Mutations in an antibody Fv designed against cell division protein SepF

The target is cell division protein SepF from Mycoplasmatota: MFGKKRKETKPKTLLTSFDLMQTKTVLSSDELLDLCDVILGGRALLANFERIPVAEANRMLAFLSGAVYALNGQVHQTGPHTFLFAGEKEYLDGTLKQYIEDVK

The starting Fv, with its heavy chain (HC) and light chain (LC) each numbered sequentially, is: VH: EVQLQQSGPELVKPGASVKVSCKASGYTFTDYAIYWVKQNHGESLEWIAYIVPDLDKAFYNQKFQGKATVTLDKSSSTAFMHLNSLTSEDSAVYYCARGLFRLRFWGQGTLVTVSA VL: QAVVTQESALTTSPGETVTLTCRSSTGAITEFHAVNWVQEKPDHLFSGLIGVTNKRLPGVPARFSGSLTGDKAVLTITGAQTEDEAIYFCALSGNSLRVFGGGTKLTVL

Predicted complex (target, then binder):
Amino acid sequence: MFGKKRKETKPKTLLTSFDLMQTKTVLSSDELLDLCDVILGGRALLANFERIPVAEANRMLAFLSGAVYALNGQVHQTGPHTFLFAGEKEYLDGTLKQYIEDVK
Amino acid sequence: EVQLQQSGPELVKPGASVKVSCKASGYTFTDYAIYWVKQNHGESLEWIAYIVPDLDKAFYNQKFQGKATVTLDKSSSTAFMHLNSLTSEDSAVYYCARGLFRLRFWGQGTLVTVSA
Amino acid sequence: QAVVTQESALTTSPGETVTLTCRSSTGAITEFHAVNWVQEKPDHLFSGLIGVTNKRLPGVPARFSGSLTGDKAVLTITGAQTEDEAIYFCALSGNSLRVFGGGTKLTVL
């Protein structure tokens, strides 16, 4: 089999939880279940809620925090309107912990 | 005082390997990752890899997969980078730095020269 | 392939305010990125100045600050001093990026 060059399957770079983190400026509460799916799918979510009303943001935060709780994860506020959501497994490589500490 | 002390310069032949050390002092070694960086002749920088000492887990730039292997020894507070199958394109200064997102402290650099 | 671009060289005078910029070919640099600003002085003496875009690192003089302006990250030196003559690199992390800029040589005359 002749690929382009002497094809060699190398180990792919193992991306960290920080590298894989989904980022989102939330524009509508209609996005809630898609955001929840990010967390359940094993990615950290870094979401900014500044573009939606506070009451709506609080309901979304409560829902997403429940999903994080079910995964034995943690929710951290990283900015005035910005929150990081991740399950326990996503914290295991240390990159999210380091990021949370460094933004304080 | 935080210090990252790297091993001395290396002059090696093509095809050889080199192991660069980075001894950390002045802080709790397992609290911070070690970041490895290559400085090319044109003064450009490329990250190579970083290693998280508490988890003994390393992450690599795809460009350096197969070229570099990073490890550590917690008992001596030392990180290592092994470069294999050296060519003239690997001639550069290599640095370790502490942390991921707050890169305050850097080693003094290790010159690696690959010459026939 | 992401390219992070900085001014190749800038000249300033002692006491002046100078601004160094950092741009990404993939789009705007935002609050979702983390930017490090790193200084290289003669004989490969590297040290970090700013982490996570805007946090001055311990022991760094107050004249150094980091921010986001428009689509770019910015390092500002308020009241440049002769010892600030150096090469300044930005390092961009986040959104699957981990890239150094080409560096800006700052001359203080």
């Amino acid at each position: 089999m002749f690929g382009k060059k002497r094809k060699e399957t190398k180990p792919k770079t193992l991306l960290t939880s920080f590298d894989l983190m989904q980022t989102k400026t939330v524009l509508s509460s209609d996005e809630l279940l898609d955001l929840c799916d990010v967390i359940l799918g094993g990615r950290a979510l870094l979401a900014n809620f500044e573009r939606i009303p506070v009451a709506e943001a609080n309901r979304m935060l409560a829902f997403l925090s429940g999903a994080v709780y079910a995964l034995n994860g943690q929710v951290h506020q990283t900015g005035p309107h910005t929150f990081l959501f991740a399950g326990e497994k996503e914290y295991l490589d240390g990159t999210l912990k380091q990021y949370i500490e460094d933004v304080k | 005082e935080v210090q990252l002390q790297q091993s001395g310069p290396e002059l090696v032949k093509p095809g050889a390997s080199v192991k660069v050390s980075c001894k950390a002092s002045g802080y709790t070694f397992t609290d911070y990752a070690i970041y490895w960086v290559k400085q090319n002749h044109g003064e450009s920088l490329e990250w190579i890899a970083y290693i998280v000492p508490d988890l003994d887990k390393a992450f690599y730039n795809q460009k350096f997969q197969g070229k570099a292997t990073v490890t550590l020894d917690k008992s001596s507070s030392t990180a290592f980078m092994h470069l294999n199958s050296l060519t003239s394109e690997d001639s550069a200064v290599y640095y370790c730095a502490r942390g991921l997102f707050r890169l305050r402290f850097w080693g003094q650099g290790t010159l690696v020269t690959v010459s026939a | 392939q992401a390219v992070v671009t900085q001014e190749s060289a800038l000249t300033t005078s002692p006491g002046e305010t100078v601004t160094l910029t950092c741009r990404s070919s993939t789009g705007a640099i935002t609050e979702f990125h983390a930017v490090n600003w790193v200084q290289e002085k003669p004989d490969h003496l590297f040290s970090g100045l700013i982490g996570v875009t805007n946090k001055r690192l311990p022991g760094v003089p107050a004249r150094f600050s980091g921010s986001l302006t428009g689509d770019k990250a910015v390092l500002t030196i308020t009241g440049a001093q002769t010892e600030d003559e150096a090469i300044y690199f930005c390092a961009l992390s986040g959104n699957s990026l981990r890239v150094f800029g080409g560096g800006t040589k700052l001359t203080v005359l």

All structures and binding changes come from a computer model's assessment of each variant, and none is measured.

Round 1 puts isoleucine in place of HC Val52, which only grazes target Asp93. The variant scores level with the starting design, which remains the current lead. Isoleucine brushes target Asp93 and Gln98, while HC Tyr50 loses contact with target Thr16. The extra methyl group appears to fit without adding much.

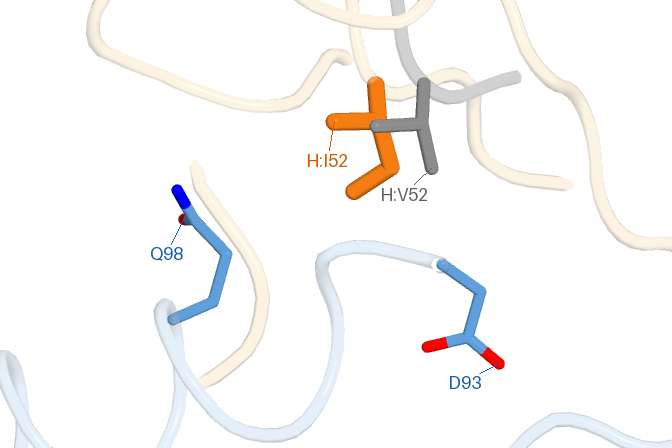
Isoleucine (orange) in place of HC Val52 (gray), with target Asp93 and Gln98 (blue). Only one of the repeated predictions is pictured each time, with dashes for its possible hydrogen bonds; the text follows the consensus of the predictions, so the two can differ.

Round 2 tests serine in place of LC Arg98, which forms a salt bridge with target Asp19. The mutation is predicted to impair binding and is not kept. Serine makes no stable contact with the target, probably because it has neither the reach nor the positive charge to pair with that carboxylate.

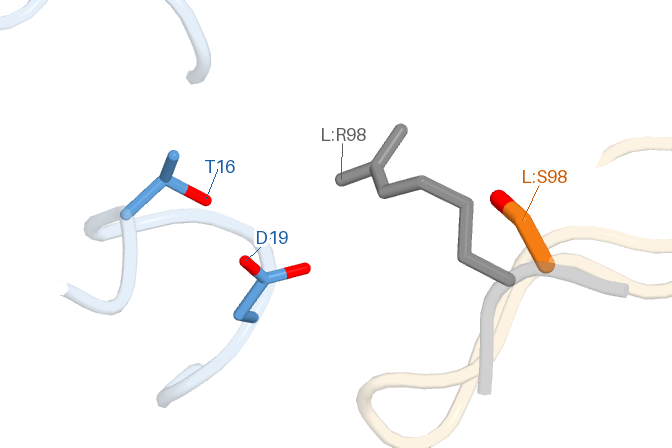
Serine in place of LC Arg98, with target Thr16 and Asp19.

Round 3 introduces tyrosine in place of LC Phe32, whose ring lies against target Thr23, Lys24, Leu46 and Asn48. This variant scores far below the current lead and is dropped. The model cannot place it reliably on the target, so its contacts are unknown. Tyrosine adds only a hydroxyl, which suggests that the site lacks either room or a hydrogen-bonding partner at the tip of the ring.

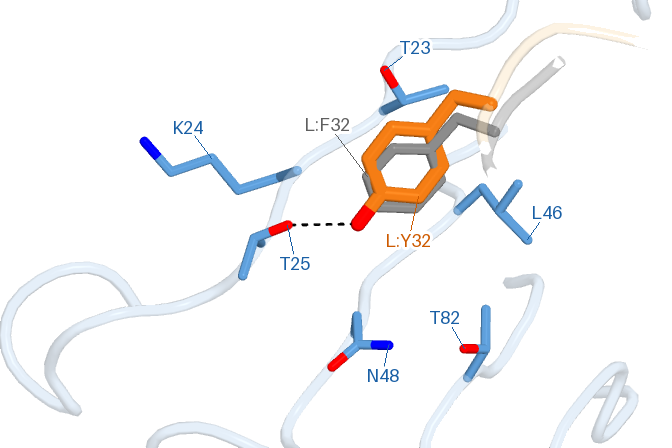
Tyrosine in place of LC Phe32, with target Thr23, Lys24, Leu46 and Asn48.

Round 4 combines four HC mutations: asparagine in place of Tyr50, histidine in place of Phe59, serine in place of Leu100 and isoleucine in place of Phe101. Between them, the first two original residues cover target Thr16, Asp93 and Thr95, and the other two cover target Phe18, Thr95, Gln98, Tyr99 and Asp102. The combination is predicted to be severely damaging and is discarded. No dependable complex emerges. Removing so much nonpolar surface is a likely cause, although no single mutation can be blamed.

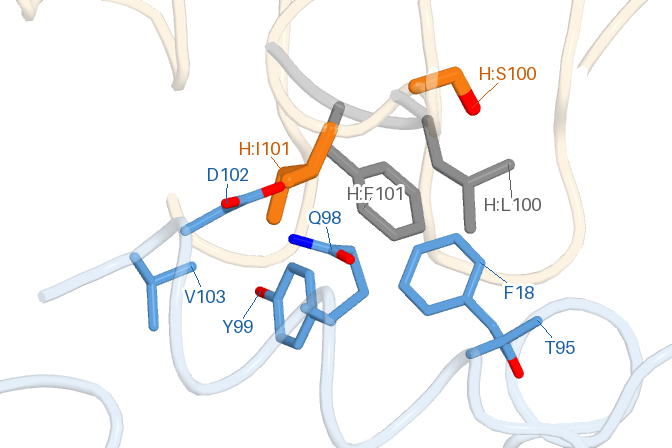
Isoleucine in place of HC Phe101 and serine in place of HC Leu100, overlaid on the earlier pose beside target Phe18, Thr95, Gln98 and Tyr99.

Round 5 puts arginine in place of HC Leu100, methionine in place of LC Val52, glutamine in place of LC Gly94 and tyrosine in place of LC Ser96. On the target, the leucine contacts Thr95 and Gln98, the valine contacts Asp102 and Val103, the glycine skims Phe18, and the serine hydrogen-bonds to the Asp19 backbone. Predicted binding is greatly impaired, and the current lead stands. The bound arrangement is uncertain, but every replacement is larger, so crowding is plausible.

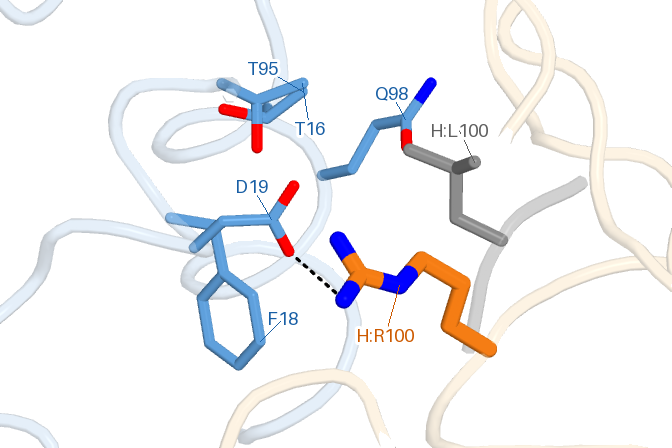
Arginine in place of HC Leu100, with target Phe18, Thr95 and Gln98.

Round 6 brings serine in place of HC Tyr32, alanine in place of LC Thr30, aspartate in place of LC Glu31 and isoleucine in place of LC His33. The tyrosine grazes target Gln98, the glutamate hydrogen-bonds to target Asn48, and the other two have no persistent contact. The set scores far below the current lead and is not kept. With no trustworthy structure, contacts cannot explain the result. The shorter aspartate may fall short of its partner, or the other mutations may reshape the loops.

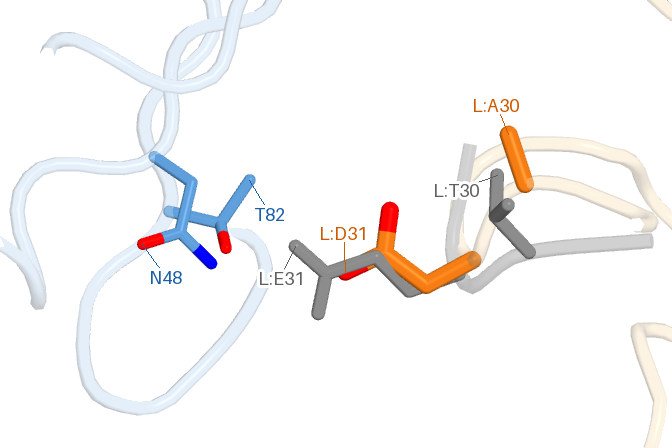
Aspartate in place of LC Glu31 and alanine in place of LC Thr30, overlaid on the earlier pose beside target Asn48 and Thr82.

Round 7 tests isoleucine in place of HC Leu55, leucine in place of HC Phe59, asparagine in place of LC Phe32 and tyrosine in place of LC Arg98. Both HC residues rest on target Asp93, with Phe59 also reaching target Thr16. LC Phe32 covers the patch around target Leu46, and LC Arg98 pairs with target Asp19. Together the mutations are predicted to be highly damaging, and none is retained. The model finds no convincing placement. Two of these positions were already sensitive in rounds 2 and 3, so losing that ring and that charge probably contributes.

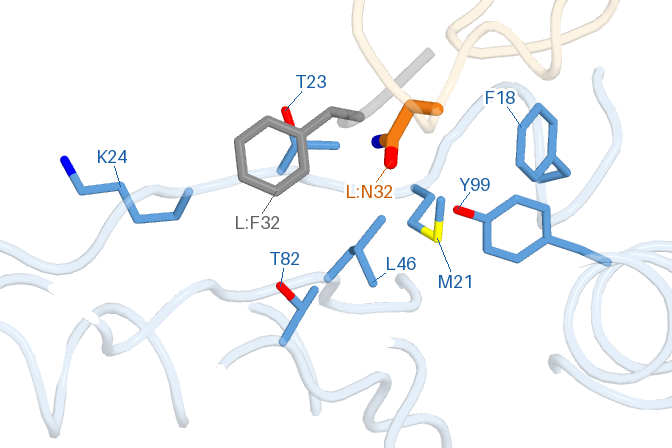
Asparagine in place of LC Phe32, overlaid on the earlier pose beside target Thr23, Lys24 and Leu46.

Round 8 puts valine in place of LC Ser93, which lies in marginal contact with target Phe18. The mutation is predicted to improve binding, and the variant becomes the current lead. Valine likewise only skims Phe18. Elsewhere, LC Glu31 settles against target Thr82, while HC Tyr50, HC Phe59 and LC Phe32 lose their packing on target Thr95, Asp93 and Asn48, respectively. These contacts do not readily explain the gain, which might reflect a small adjustment of the loop.

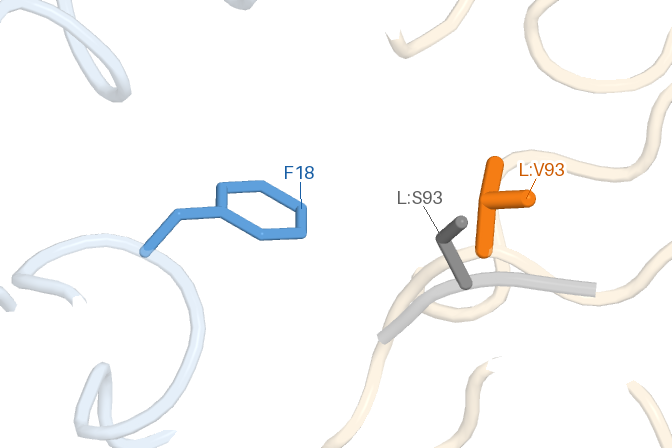
Valine in place of LC Ser93, with target Phe18.

Round 9 combines phenylalanine in place of HC Val52, valine in place of HC Lys57, threonine in place of HC Arg102 and serine in place of LC Val93. The arginine lies against target Asp102 and hydrogen-bonds to the target backbone there and at Lys104. The HC and LC valines graze target Asp93 and Phe18, respectively, and the lysine has no stable partner. The variant scores far below the current lead and is set aside. Phenylalanine gains contact with target Gly94, Thr95 and Gln98, and threonine hydrogen-bonds to Asp102, but the Lys104 bond disappears and LC Glu31 leaves target Thr82. Removing two positive charges from a binder facing an acidic surface may outweigh the added packing.

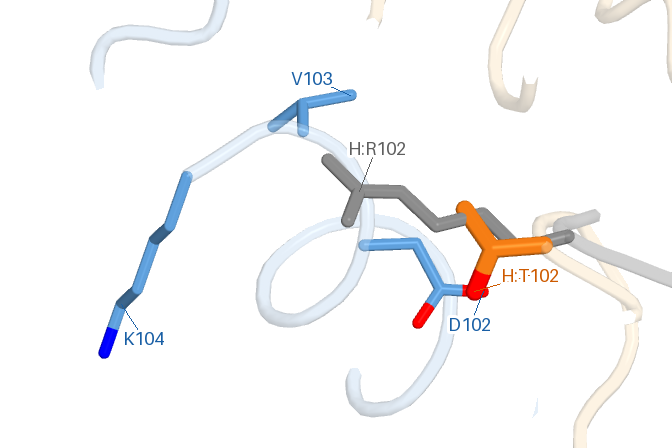
Threonine in place of HC Arg102, with target Asp102, Val103 and Lys104.

Round 10 introduces lysine in place of HC Tyr32, which only brushes target Gln98. This mutation is predicted to be advantageous and joins LC Val93 in the current lead. Lysine forms a salt bridge with target Asp102. The likely benefit is that a little-used ring gives way to a flexible cation able to reach an acidic side chain on the target helix.

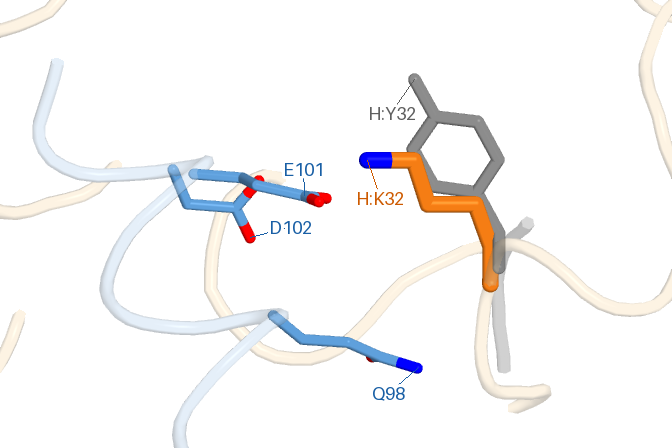
Lysine in place of HC Tyr32, with target Gln98, Glu101 and Asp102.

Round 11 tests isoleucine in place of HC Val52, lysine in place of HC Arg102, isoleucine in place of LC Glu31 and serine in place of LC Val93. Beforehand, HC Val52 grazes target Asp93 and Thr95, and the arginine bonds to the backbone of target Asp102 and Lys104. The glutamate hydrogen-bonds to target Asn48 and Thr82, and LC Val93 skims target Phe18. The variant scores above the current lead and replaces it, undoing the mutation from round 8.

HC Ile52 now sits against target Gly94 and Thr95, HC Lys102 keeps the positive charge and the backbone bond to target Asp102, and LC Ile31 rests on target Asn48. HC Asp54 gains a salt bridge with target Lys97, the HC Asp31 backbone bonds to target Gln98, and HC Tyr50 regains target Thr95, although LC Arg98 loses its salt bridge. A closer overall HC fit may explain the gain, but no mutation earns individual credit, and HC Ile52 alone was neutral in round 1.

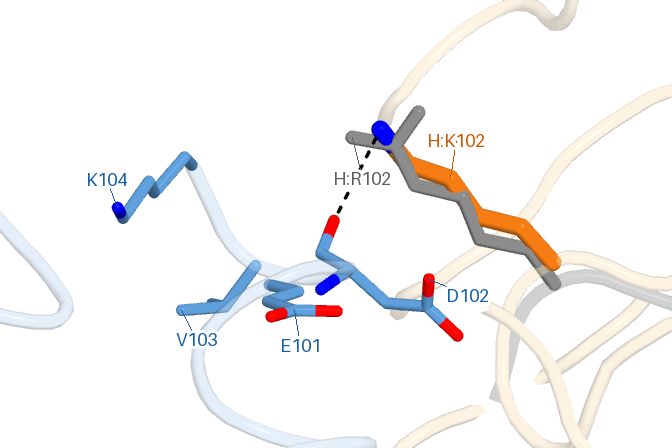
Lysine in place of HC Arg102, with target Asp102, Val103 and Lys104.

Round 12 brings asparagine in place of HC Asp31, tyrosine in place of HC Lys102, leucine in place of LC Gly94 and histidine in place of LC Ser96. The aspartate, lysine and serine make hydrogen bonds involving backbone atoms with target Gln98, Asp102 and Asp19, respectively, and the glycine brushes target Phe18. The set is predicted to impair binding sharply and is rejected. The binder shifts on the target, and histidine reaches target Leu14, but all three original bonds are lost and leucine finds no steady partner. HC Lys57 and Phe59 also leave target Asp93. Added bulk and the lost lysine charge may both contribute.

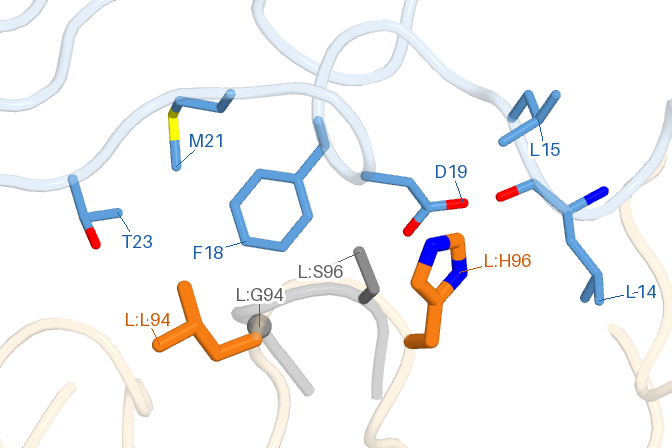
Histidine in place of LC Ser96 and leucine in place of LC Gly94, with target Leu14, Phe18 and Asp19.

Round 13 puts glutamate in place of HC Phe59, which by now spans target Thr16, Asp93 and Thr95. The variant scores far below the current lead and is dropped. Only the Thr16 contact survives. Glutamate lacks the broad face of the ring and probably also suffers repulsion from Asp93.

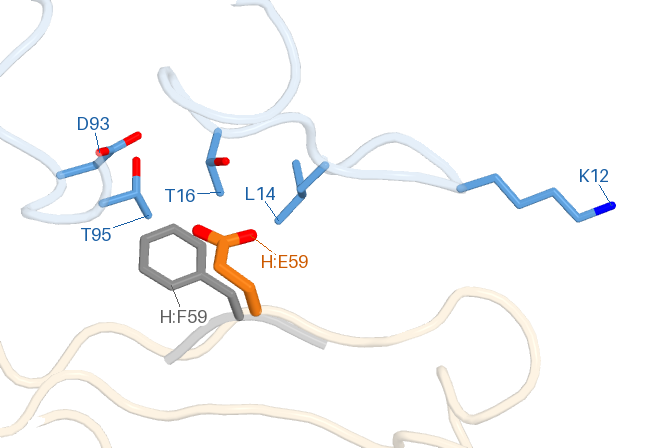
Glutamate in place of HC Phe59, with target Thr16, Asp93 and Thr95.

Round 14 tests leucine in place of HC Lys57, which in the current lead lies against target Asp93. The mutation is predicted to be tolerated, but brings no gain and is not adopted. Leucine preserves the contact, while LC Lys55 loses a bond to the target Lys104 backbone. Aliphatic packing seems sufficient here, so the charge at this position was probably not the main problem in round 9.

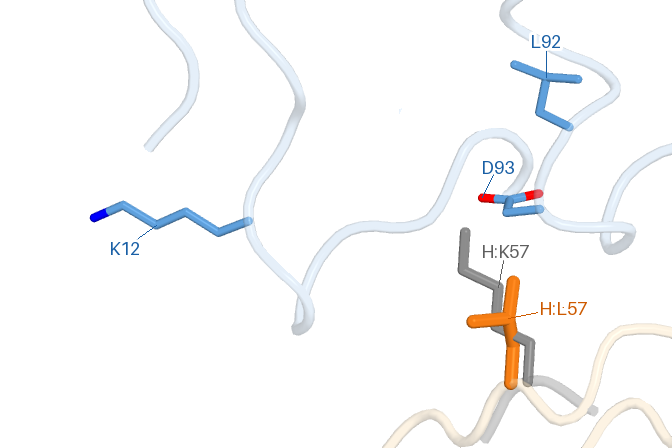
Leucine in place of HC Lys57, with target Lys12, Leu92 and Asp93.

Round 15 combines arginine in place of HC Lys32, valine in place of HC Leu55, glutamate in place of LC Ile31 and glycine in place of LC Ser96. In that order, the original residues engage target Asp102, Asp93, Asn48 and the Asp19 backbone. The variant scores about even with the current lead, which is retained. Arginine keeps the salt bridge, and valine touches target Asp93 and Gly94. Glutamate hydrogen-bonds to Asn48 but approaches the like charge of target Glu50, and glycine gives up the Asp19 bond. Bonds from HC Asp31 and LC Lys55 also lapse, so small gains and losses may cancel.

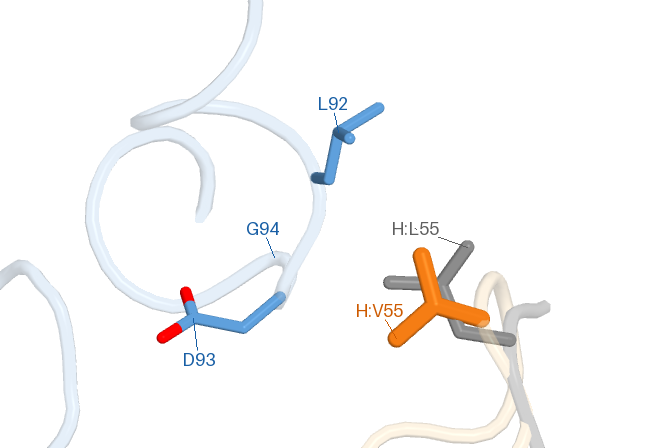
Valine in place of HC Leu55, with target Leu92, Asp93 and Gly94.

The best design is that of round 11, which scores far above the start. It carries lysine in place of HC Tyr32, isoleucine in place of HC Val52, lysine in place of HC Arg102 and isoleucine in place of LC Glu31, and its interface is modelled with confidence.

Its sequence is: VH: EVQLQQSGPELVKPGASVKVSCKASGYTFTDKAIYWVKQNHGESLEWIAYIIPDLDKAFYNQKFQGKATVTLDKSSSTAFMHLNSLTSEDSAVYYCARGLFKLRFWGQGTLVTVSA VL: QAVVTQESALTTSPGETVTLTCRSSTGAITIFHAVNWVQEKPDHLFSGLIGVTNKRLPGVPARFSGSLTGDKAVLTITGAQTEDEAIYFCALSGNSLRVFGGGTKLTVL

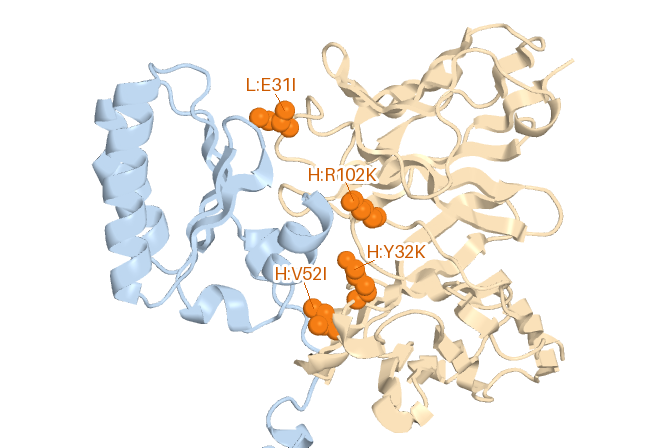
The final complex, with the target in pale blue, the binder in pale orange and side chains that differ from the start as orange spheres.

The predictions favor a binder that combines positive charge near target Asp102 with broad nonpolar packing. HC 32 suits lysine, with arginine apparently acceptable, and every lead has one of these long cations at HC 102. Phenylalanine is favored at HC 59, over target Thr16, Asp93 and Thr95, and at LC 32, against target Thr23, Lys24, Leu46 and Asn48. HC Tyr50, Leu100 and Phe101 extend the packing from target Thr95 to Asp102, although they were mutated only in groups. Aliphatic side chains fit at HC 52, 55 and 57, and LC 31 accepts isoleucine or glutamate. Arginine is preferred to serine at LC 98 in the starting design, though its salt bridge is absent from the final one. The predictions argue against a ring hydroxyl at LC 32, an acid at HC 59 and, less certainly, bulky residues at LC 94 and 96 or an uncharged residue at HC 102.